The target is a DUF4404 domain-containing protein from Gammaproteobacteria, possibly a single domain of it.

Target sequence: MTEETLLERAQALRDELEKASNIDAEKSYLVGSLLSEIVVHATSDEEGEKEPAEKYSDSLRNQVAHFEADHPKIAGMIESLATMLSNLGI

Starting nanobody, numbered sequentially along the chain: QVQLVESGGGLVQAGGSLRLSCAASGSLSRFNDMGWYRQAPGKQRELVAAILSNGRTYYADSVKGRFTLSRDNAKNTVYLQMNSLKPEDTAVYYCNVPGDRNYWGQGTQVTVSS

Predicted structure:
Amino acid sequence: MTEETLLERAQALRDELEKASNIDAEKSYLVGSLLSEIVVHATSDEEGEKEPAEKYSDSLRNQVAHFEADHPKIAGMIESLATMLSNLGI
Amino acid sequence: QVQLVESGGGLVQAGGSLRLSCAASGSLSRFNDMGWYRQAPGKQRELVAAILSNGRTYYADSVKGRFTLSRDNAKNTVYLQMNSLKPEDTAVYYCNVPGDRNYWGQGTQVTVSS
Repeated sequence: MTEETLLERAQALRDELEKASNIDAEKSYLVGSLLSEIVVHATSDEEGEKEPAEKYSDSLRNQVAHFEADHPKIAGMIESLATMLSNLGI
Repeated sequence: QVQLVESGGGLVQAGGSLRLSCAASGSLSRFNDMGWYRQAPGKQRELVAAILSNGRTYYADSVKGRFTLSRDNAKNTVYLQMNSLKPEDTAVYYCNVPGDRNYWGQGTQVTVSS
């Protein structure tokens, strides 16, 4: 259940990144790469201690400011996903 | 599964040029973003250049004006043309595709001598 919702939200965010005009290419690329890592982490049989230096929720939340002014929908989607991950302890 | 193969590295004198290729094979969406990272000895891997699925590009400040990305969708290949090379460009260059997971090539060594 939660896994399916995470996959759906990650895909929706990828779709918005892809169709956005005038998006910062560096920030779009880095968010896309982060989503790929998050999806693998969430669908792995190994829960618990994956050792990124930073929680995925924090990594996503740090990206919000890069999109707030010009892409508020994307910023909101990032924040929503970060909150979901935080509630899961990721 | 996707496999990425980098090629085109080598030894070149400062001021010279190299063209890197990243060929993708396997089940890859034709609208994936593709990027080049590099890692010099003792340093962290850094994003050097990227081309988004919609064609927009990014270049790190250290390479702007010297490096150019291009994509050949028919061959599923991205090229990095590196001109005016400097010793500071010496690194292993890695191709990356953020798909259903992050795919990485094995890397290609670029060495720029003074």

Every structure and binding outcome here is predicted by computation, and none has been measured.

## Mutant 1: L52A + Y58H + G99A

In the binder's CDR2, Leu52 rests against the target's Ala25 and Tyr29, and Tyr58 against Ala25 and Glu26. The backbone of Gly99, in CDR3, hydrogen-bonds to the target's Arg14 and Ser36. What happens when all three change?

Result: A large predicted loss, so the starting design remains the current lead. No reliable binding pose emerges. Smaller CDR2 side chains may cover the helix less well, but no one substitution can be blamed.

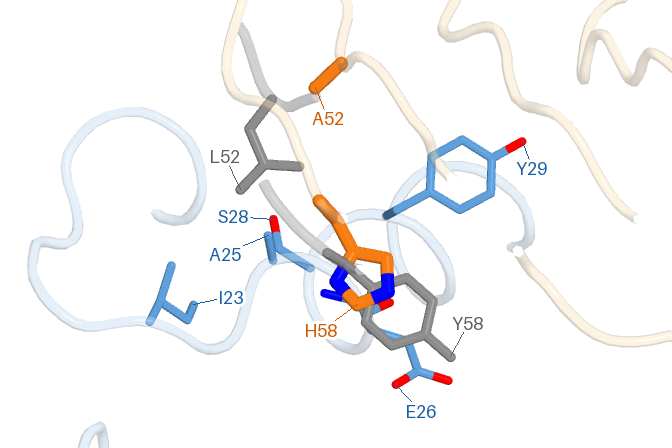
Y58H and L52A near the target's Ala25, Glu26 and Tyr29, with old side chains gray, new ones orange and target residues blue. The close-ups each come from a single predicted structure, whose polar contacts are dashed; the text counts only contacts that most of the models share.

## Mutant 2: D33W

The binder's Asp33, in CDR1, lies against the target's Tyr29. How does a large aromatic side chain fare here?

Result: The modelled interaction gets weaker. Trp33 reaches the target's Leu17, Ser28, Tyr29 and Gly32, and the binder's Pro98 gains a backbone hydrogen bond to Arg14. These added contacts do not explain the loss.

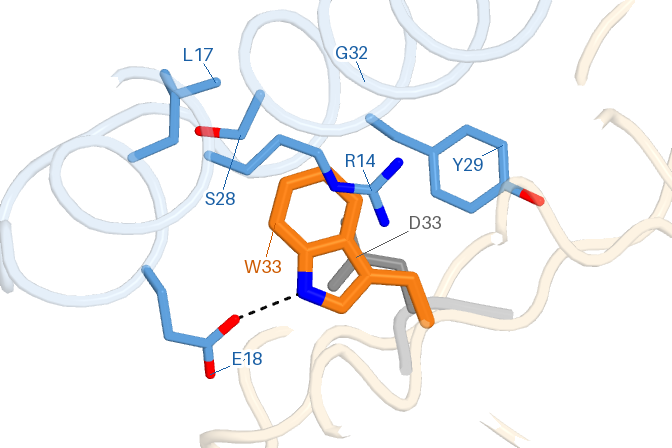
D33W with the target's Leu17, Ser28, Tyr29 and Gly32.

## Mutant 3: L52W + Y58R + V97I

The binder's Leu52 and Tyr58 cover the target's Ala25, Glu26 and Tyr29, while Val97 in CDR3 only grazes Tyr29. What do tryptophan, arginine and isoleucine do in their places?

Result: Predicted binding falls sharply, and the nanobody docks differently. Trp52 meets the target's Leu17, Tyr29 and Gly32. Arg58 touches Ala25 and hydrogen-bonds to Ser28 and the backbones of Glu18 and Ile23, while Ile97 has no lasting contact. The reshaped CDR2 may not fit the original arrangement.

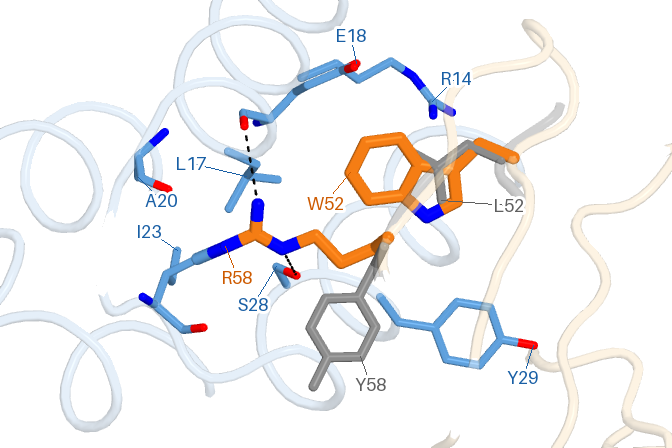
L52W and Y58R near the target's Leu17, Glu18, Ile23, Ser28 and Tyr29, with the old binder laid onto the new pose.

## Mutant 4: D100I

The binder's Asp100, in CDR3, brushes the target's Ser36 and Val40. What comes of making it hydrophobic?

Result: The predicted loss is large. Ile100 only skims the target's Gln11, Arg14, Ser36, Val39 and Val40. The binder's Asn102 gives up its hydrogen bonds and packing with Ser33 and leans on Ser36 instead, suggesting that the substitution disturbs how the loop sits.

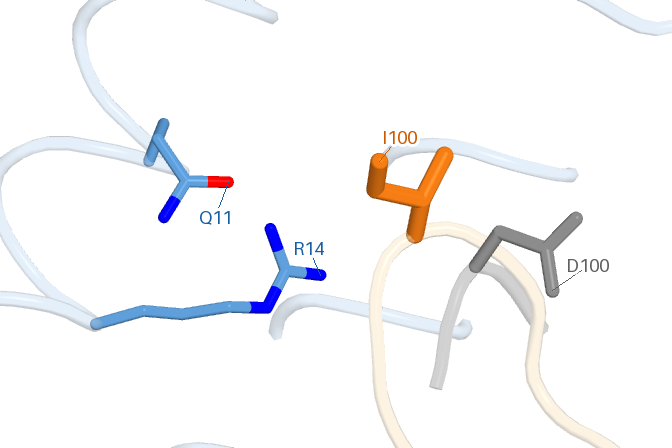
D100I with the target's Gln11 and Arg14.

## Mutant 5: Y58S

The binder's Tyr58 lies over the target's Ala25 and Glu26. Serine keeps a hydroxyl but has no ring, so how does it compare?

Result: The modelled interaction weakens. Ser58 touches the same residues, and the binder's Leu52 and Pro98 gain contacts. However, the target's Tyr29 loses its packing with Asp33 and its hydrogen bonds to the backbones of Gly35 and Asn96. The ring may help position the nanobody around Tyr29.

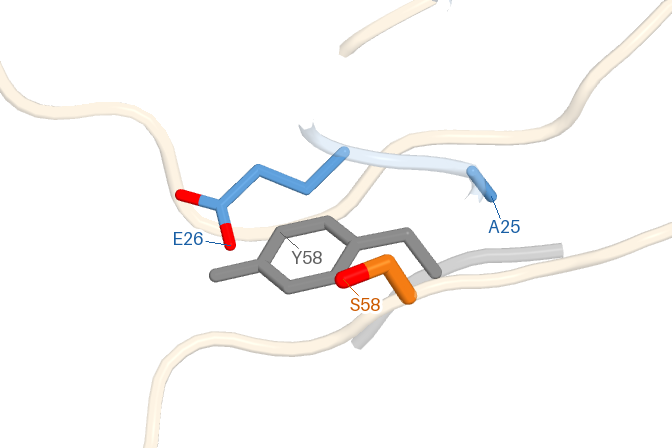
Y58S with the target's Ala25 and Glu26.

## Mutant 6: Y58W + V97P + R101Y

Besides replacing Tyr58 over the target's Ala25 and Glu26, this mutant alters the binder's CDR3, where Val97 lightly touches Tyr29 and Arg101 lightly touches Ser36 and Val40. How does the combination do?

Result: The modelled interaction gets far weaker, with no dependable pose. Proline could constrain CDR3, or tryptophan could crowd the helix, but their effects cannot be separated.

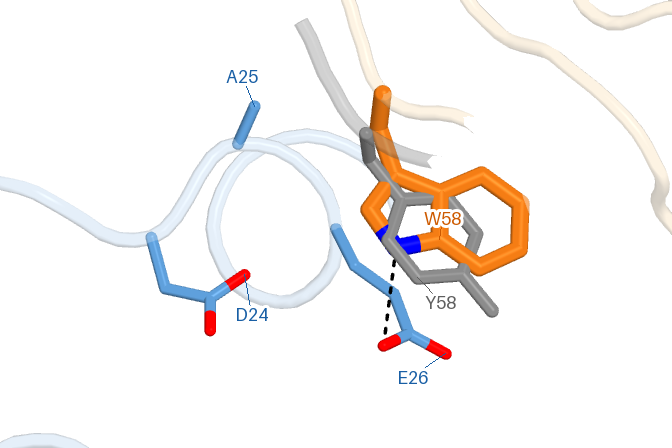
Y58W with the target's Asp24, Ala25 and Glu26.

## Mutant 7: R56G + Y58F + N102R

The binder's Arg56, in CDR2, hydrogen-bonds to the backbone of the target's Ile23, and Tyr58 covers Ala25 and Glu26. Asn102, in CDR3, sits against the target's Ser33 and hydrogen-bonds to its side chain and backbone. What follows from replacing them?

Result: A steep predicted loss, and the nanobody cannot be placed with confidence. One possible cause is that a long arginine cannot reproduce asparagine's close fit to Ser33.

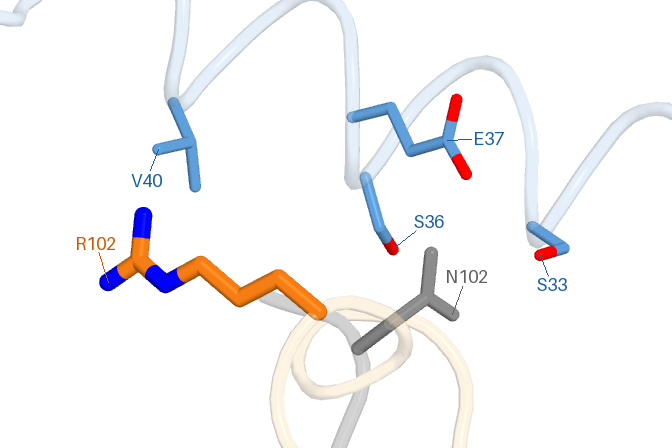
N102R near the target's Ser33, Ser36 and Glu37, with the mutant laid onto the earlier pose.

## Mutant 8: L52W

The binder's Leu52 nestles against the target's Ala25 and Tyr29. What does tryptophan do here on its own?

Result: It brings a large predicted loss and leaves the pose uncertain. The space probably suits leucine but is too tight for a rigid double ring. This substitution alone could account for the outcome of mutant 3.

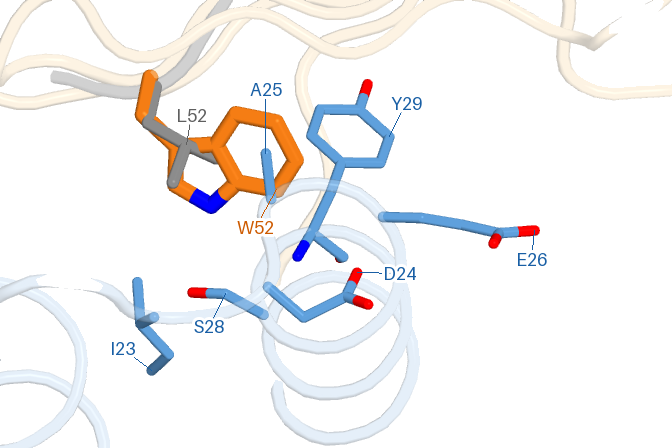
L52W near the target's Ala25, Ser28 and Tyr29, with the mutant laid onto the earlier pose.

## Mutant 9: Y58F + G99R + N102D

The binder's Tyr58 contacts the target's Ala25 and Glu26, Gly99 bonds through its backbone to Arg14 and Ser36, and Asn102 bonds to Ser33. How does the interface respond to losing a hydroxyl and gaining two charges?

Result: The modelled interaction is much weaker, and no trustworthy pose is found. Arg99 may crowd or repel the target's Arg14, and Asp102 lacks the hydrogen-bond donor of asparagine's side chain. Neither effect is isolated.

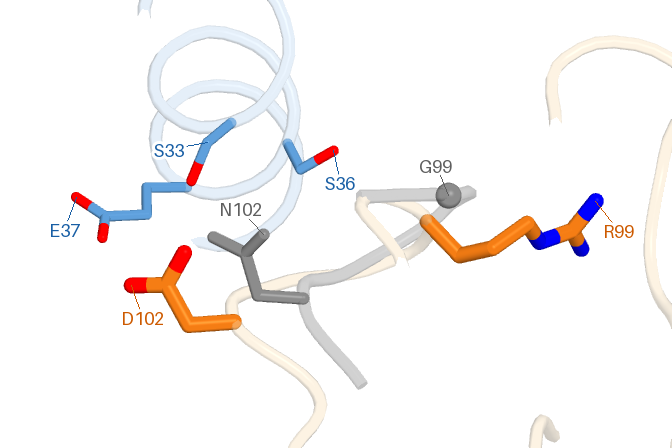
N102D and G99R near the target's Ser33, Ser36 and Glu37, with the mutant laid onto the earlier pose.

## Mutant 10: A50W + N96A + D100E

The binder's Ala50, in CDR2, touches the target's Tyr29, to which Asn96 in CDR3 hydrogen-bonds through both side chain and backbone. Asp100 grazes Ser36 and Val40. What happens when these side chains change size?

Result: Again a large predicted loss, without a well-defined pose. Trp50 may fill the space that Tyr29 needs, though the other substitutions could contribute.

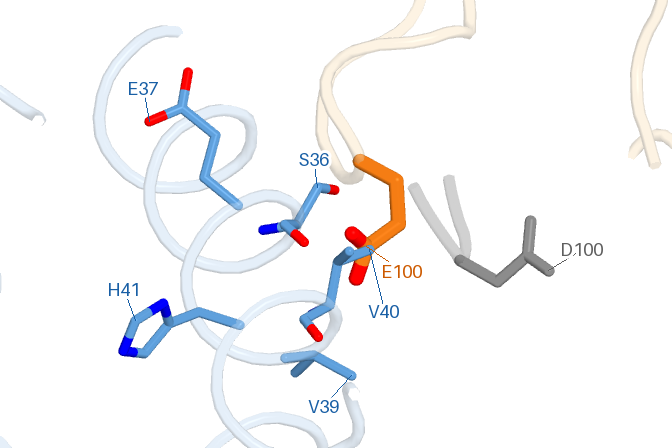
D100E near the target's Ser36, Glu37 and Val40, with the mutant laid onto the earlier pose.

## Mutant 11: N96M

The binder's Asn96 uses both its amide and its backbone to hydrogen-bond to the target's Tyr29. How does a nonpolar methionine compare?

Result: A predicted gain, and this mutant becomes the current lead. Met96 keeps the backbone bond and trades the side-chain bond for packing against Tyr29. The binder's Leu52 now also reaches Ser28, and Pro98 reaches Gly32. A flexible hydrophobic side chain seems to suit the aromatic ring better than an amide does.

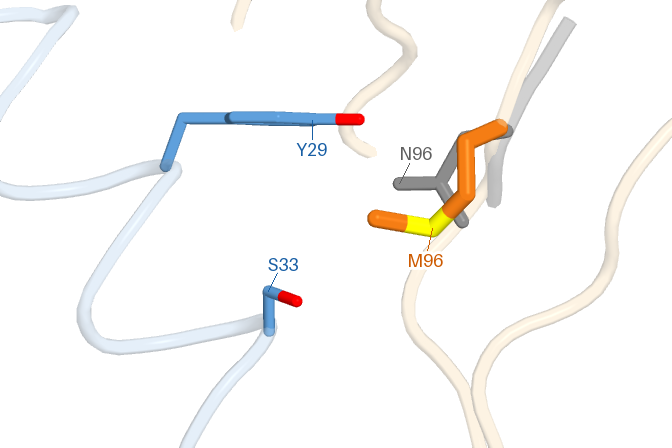
N96M with the target's Tyr29 and Ser33.

## Mutant 12: F31H + S53G + R56N

In the current lead, Phe31 of CDR1 rests on the target's Arg14, and Ser53 of CDR2 brushes Glu18. Arg56 lies against Asn22 and Ile23 and hydrogen-bonds to the latter's backbone. What is the effect of shrinking all three?

Result: The modelled interaction gets stronger, and these substitutions join N96M in the current lead. His31 only grazes the target's Glu18, Asn56 grazes Ile23 and Ala25, and Gly53 makes no consistent contact. The sparser contacts do not explain the gain, and no single substitution can take the credit.

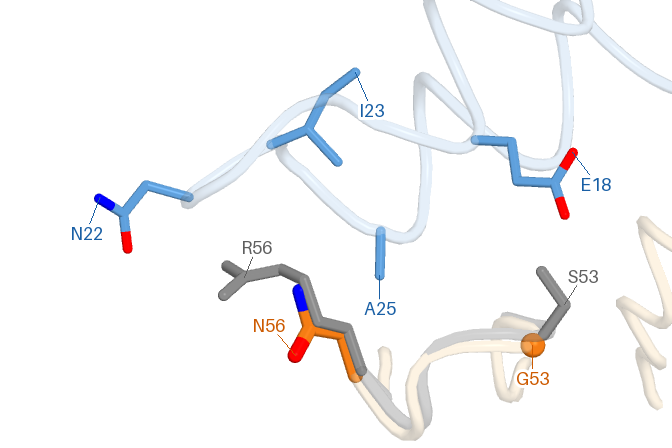
R56N and S53G with the target's Glu18, Asn22, Ile23 and Ala25.

## Mutant 13: Y58Q

The current lead's Tyr58 still covers the target's Ala25 and Glu26. What does a flexible, polar glutamine do there?

Result: Predicted binding drops a long way. The pose shifts, and Gln58 has no stable contact with the target. It probably cannot supply the broad, flat surface of a ring.

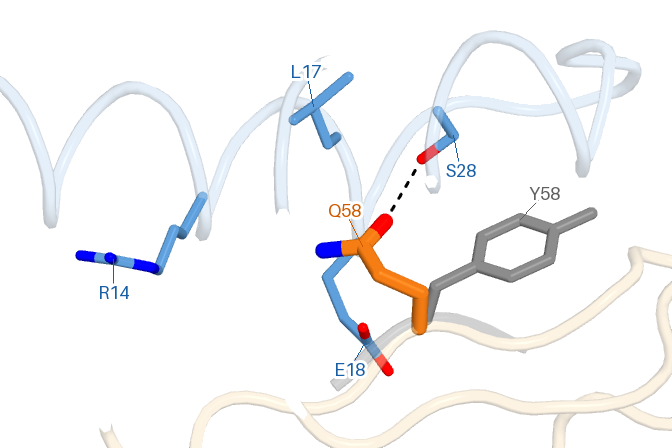
Y58Q with the target's Arg14, Leu17, Glu18 and Ser28, the old binder laid onto the new pose.

## Mutant 14: Y58E

Here the binder's Tyr58, against the target's Ala25 and Glu26, becomes glutamate. How is a negative charge received?

Result: A large predicted loss, with no reliable pose. Repulsion from Glu26 may play a part, but neutral glutamine also fares badly, so the missing ring is the likelier common cause.

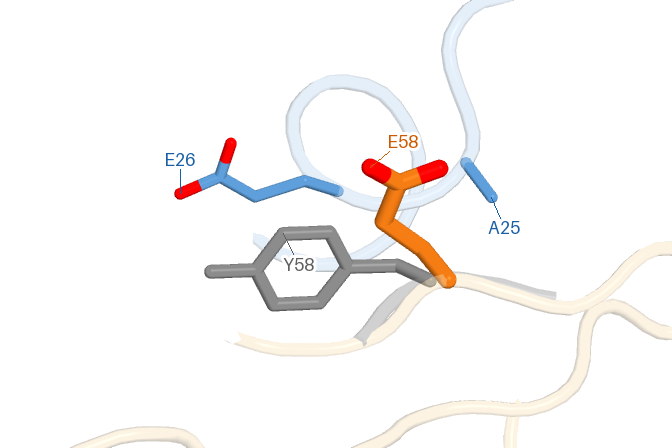
Y58E near the target's Ala25 and Glu26, with the mutant laid onto the earlier pose.

## Mutant 15: Y58F

Phenylalanine differs from the binder's Tyr58, which contacts the target's Ala25 and Glu26, only in lacking the hydroxyl. Does that matter?

Result: The modelled interaction is about the same, and the current lead keeps Tyr58. Phe58 makes the same contacts, so the ring appears to do the work. This also suggests that the losses in mutants 7 and 9 come from their other substitutions.

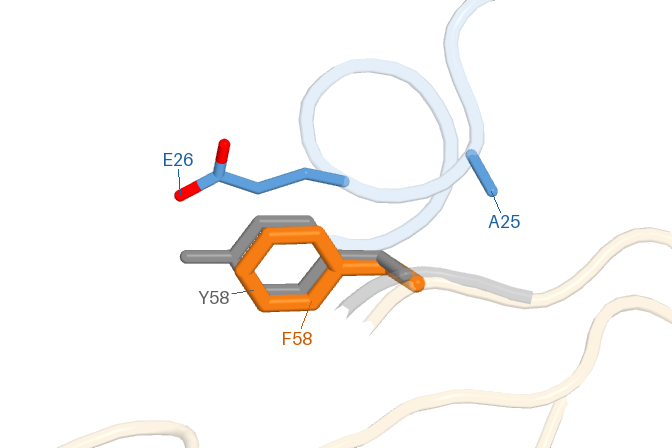
Y58F with the target's Ala25 and Glu26.

## Mutant 16: G35D

The current lead's Gly35, at the end of CDR1, just touches the target's Tyr29. What happens when it acquires an acidic side chain?

Result: The modelled interaction gets far weaker, and the pose becomes uncertain. Glycine probably leaves room for Tyr29, whereas aspartate would put bulk and charge into a largely nonpolar pocket.

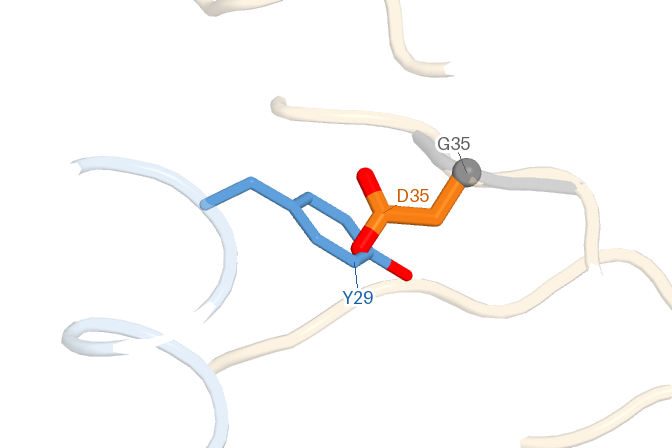
G35D near the target's Tyr29, with the mutant laid onto the earlier pose.

## What the predictions favor

The best design is mutant 12, carrying F31H + S53G + R56N + N96M. It is predicted to bind better than the starting nanobody, with a confidently modelled interface.

Final sequence: QVQLVESGGGLVQAGGSLRLSCAASGSLSRHNDMGWYRQAPGKQRELVAAILGNGNTYYADSVKGRFTLSRDNAKNTVYLQMNSLKPEDTAVYYCMVPGDRNYWGQGTQVTVSS

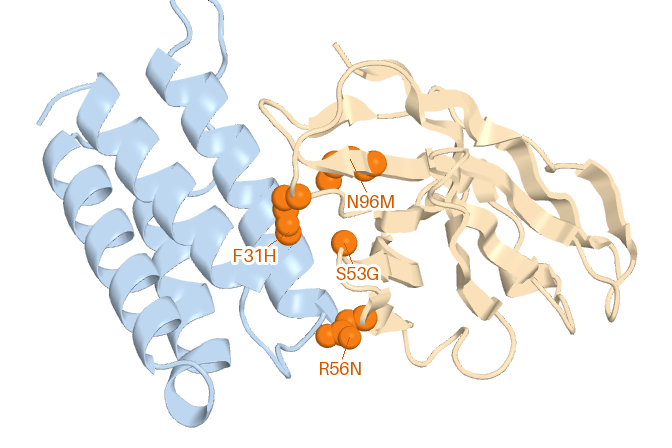
The whole final complex, with the target pale blue, the binder pale orange and side chains that differ from the start as orange spheres.

The predictions favor a close-fitting pocket around the target's Tyr29, lined by the binder's Asp33, Ala50, Leu52, Met96 and Pro98 and by framework residues Tyr37 and Leu47. Methionine is preferred to asparagine at 96, leucine to tryptophan at 52, and glycine to aspartate at 35. Position 58 favors an aromatic ring, tyrosine or phenylalanine, over the target's Ala25 and Glu26.

In CDR3, the favored designs keep Gly99 bonded to the target's Arg14 and Ser36, and Asn102 bonded to Ser33, although neither position is tested alone. At the edge of the interface, smaller residues at 31, 53 and 56 are favored as a set.

The predictions argue against tryptophan at 33 or 52, aspartate at 35, isoleucine at 100, and serine, glutamine or glutamate at 58. Touching more of this target does not by itself strengthen the modelled interaction, and preserving the fit around Tyr29 appears to matter more.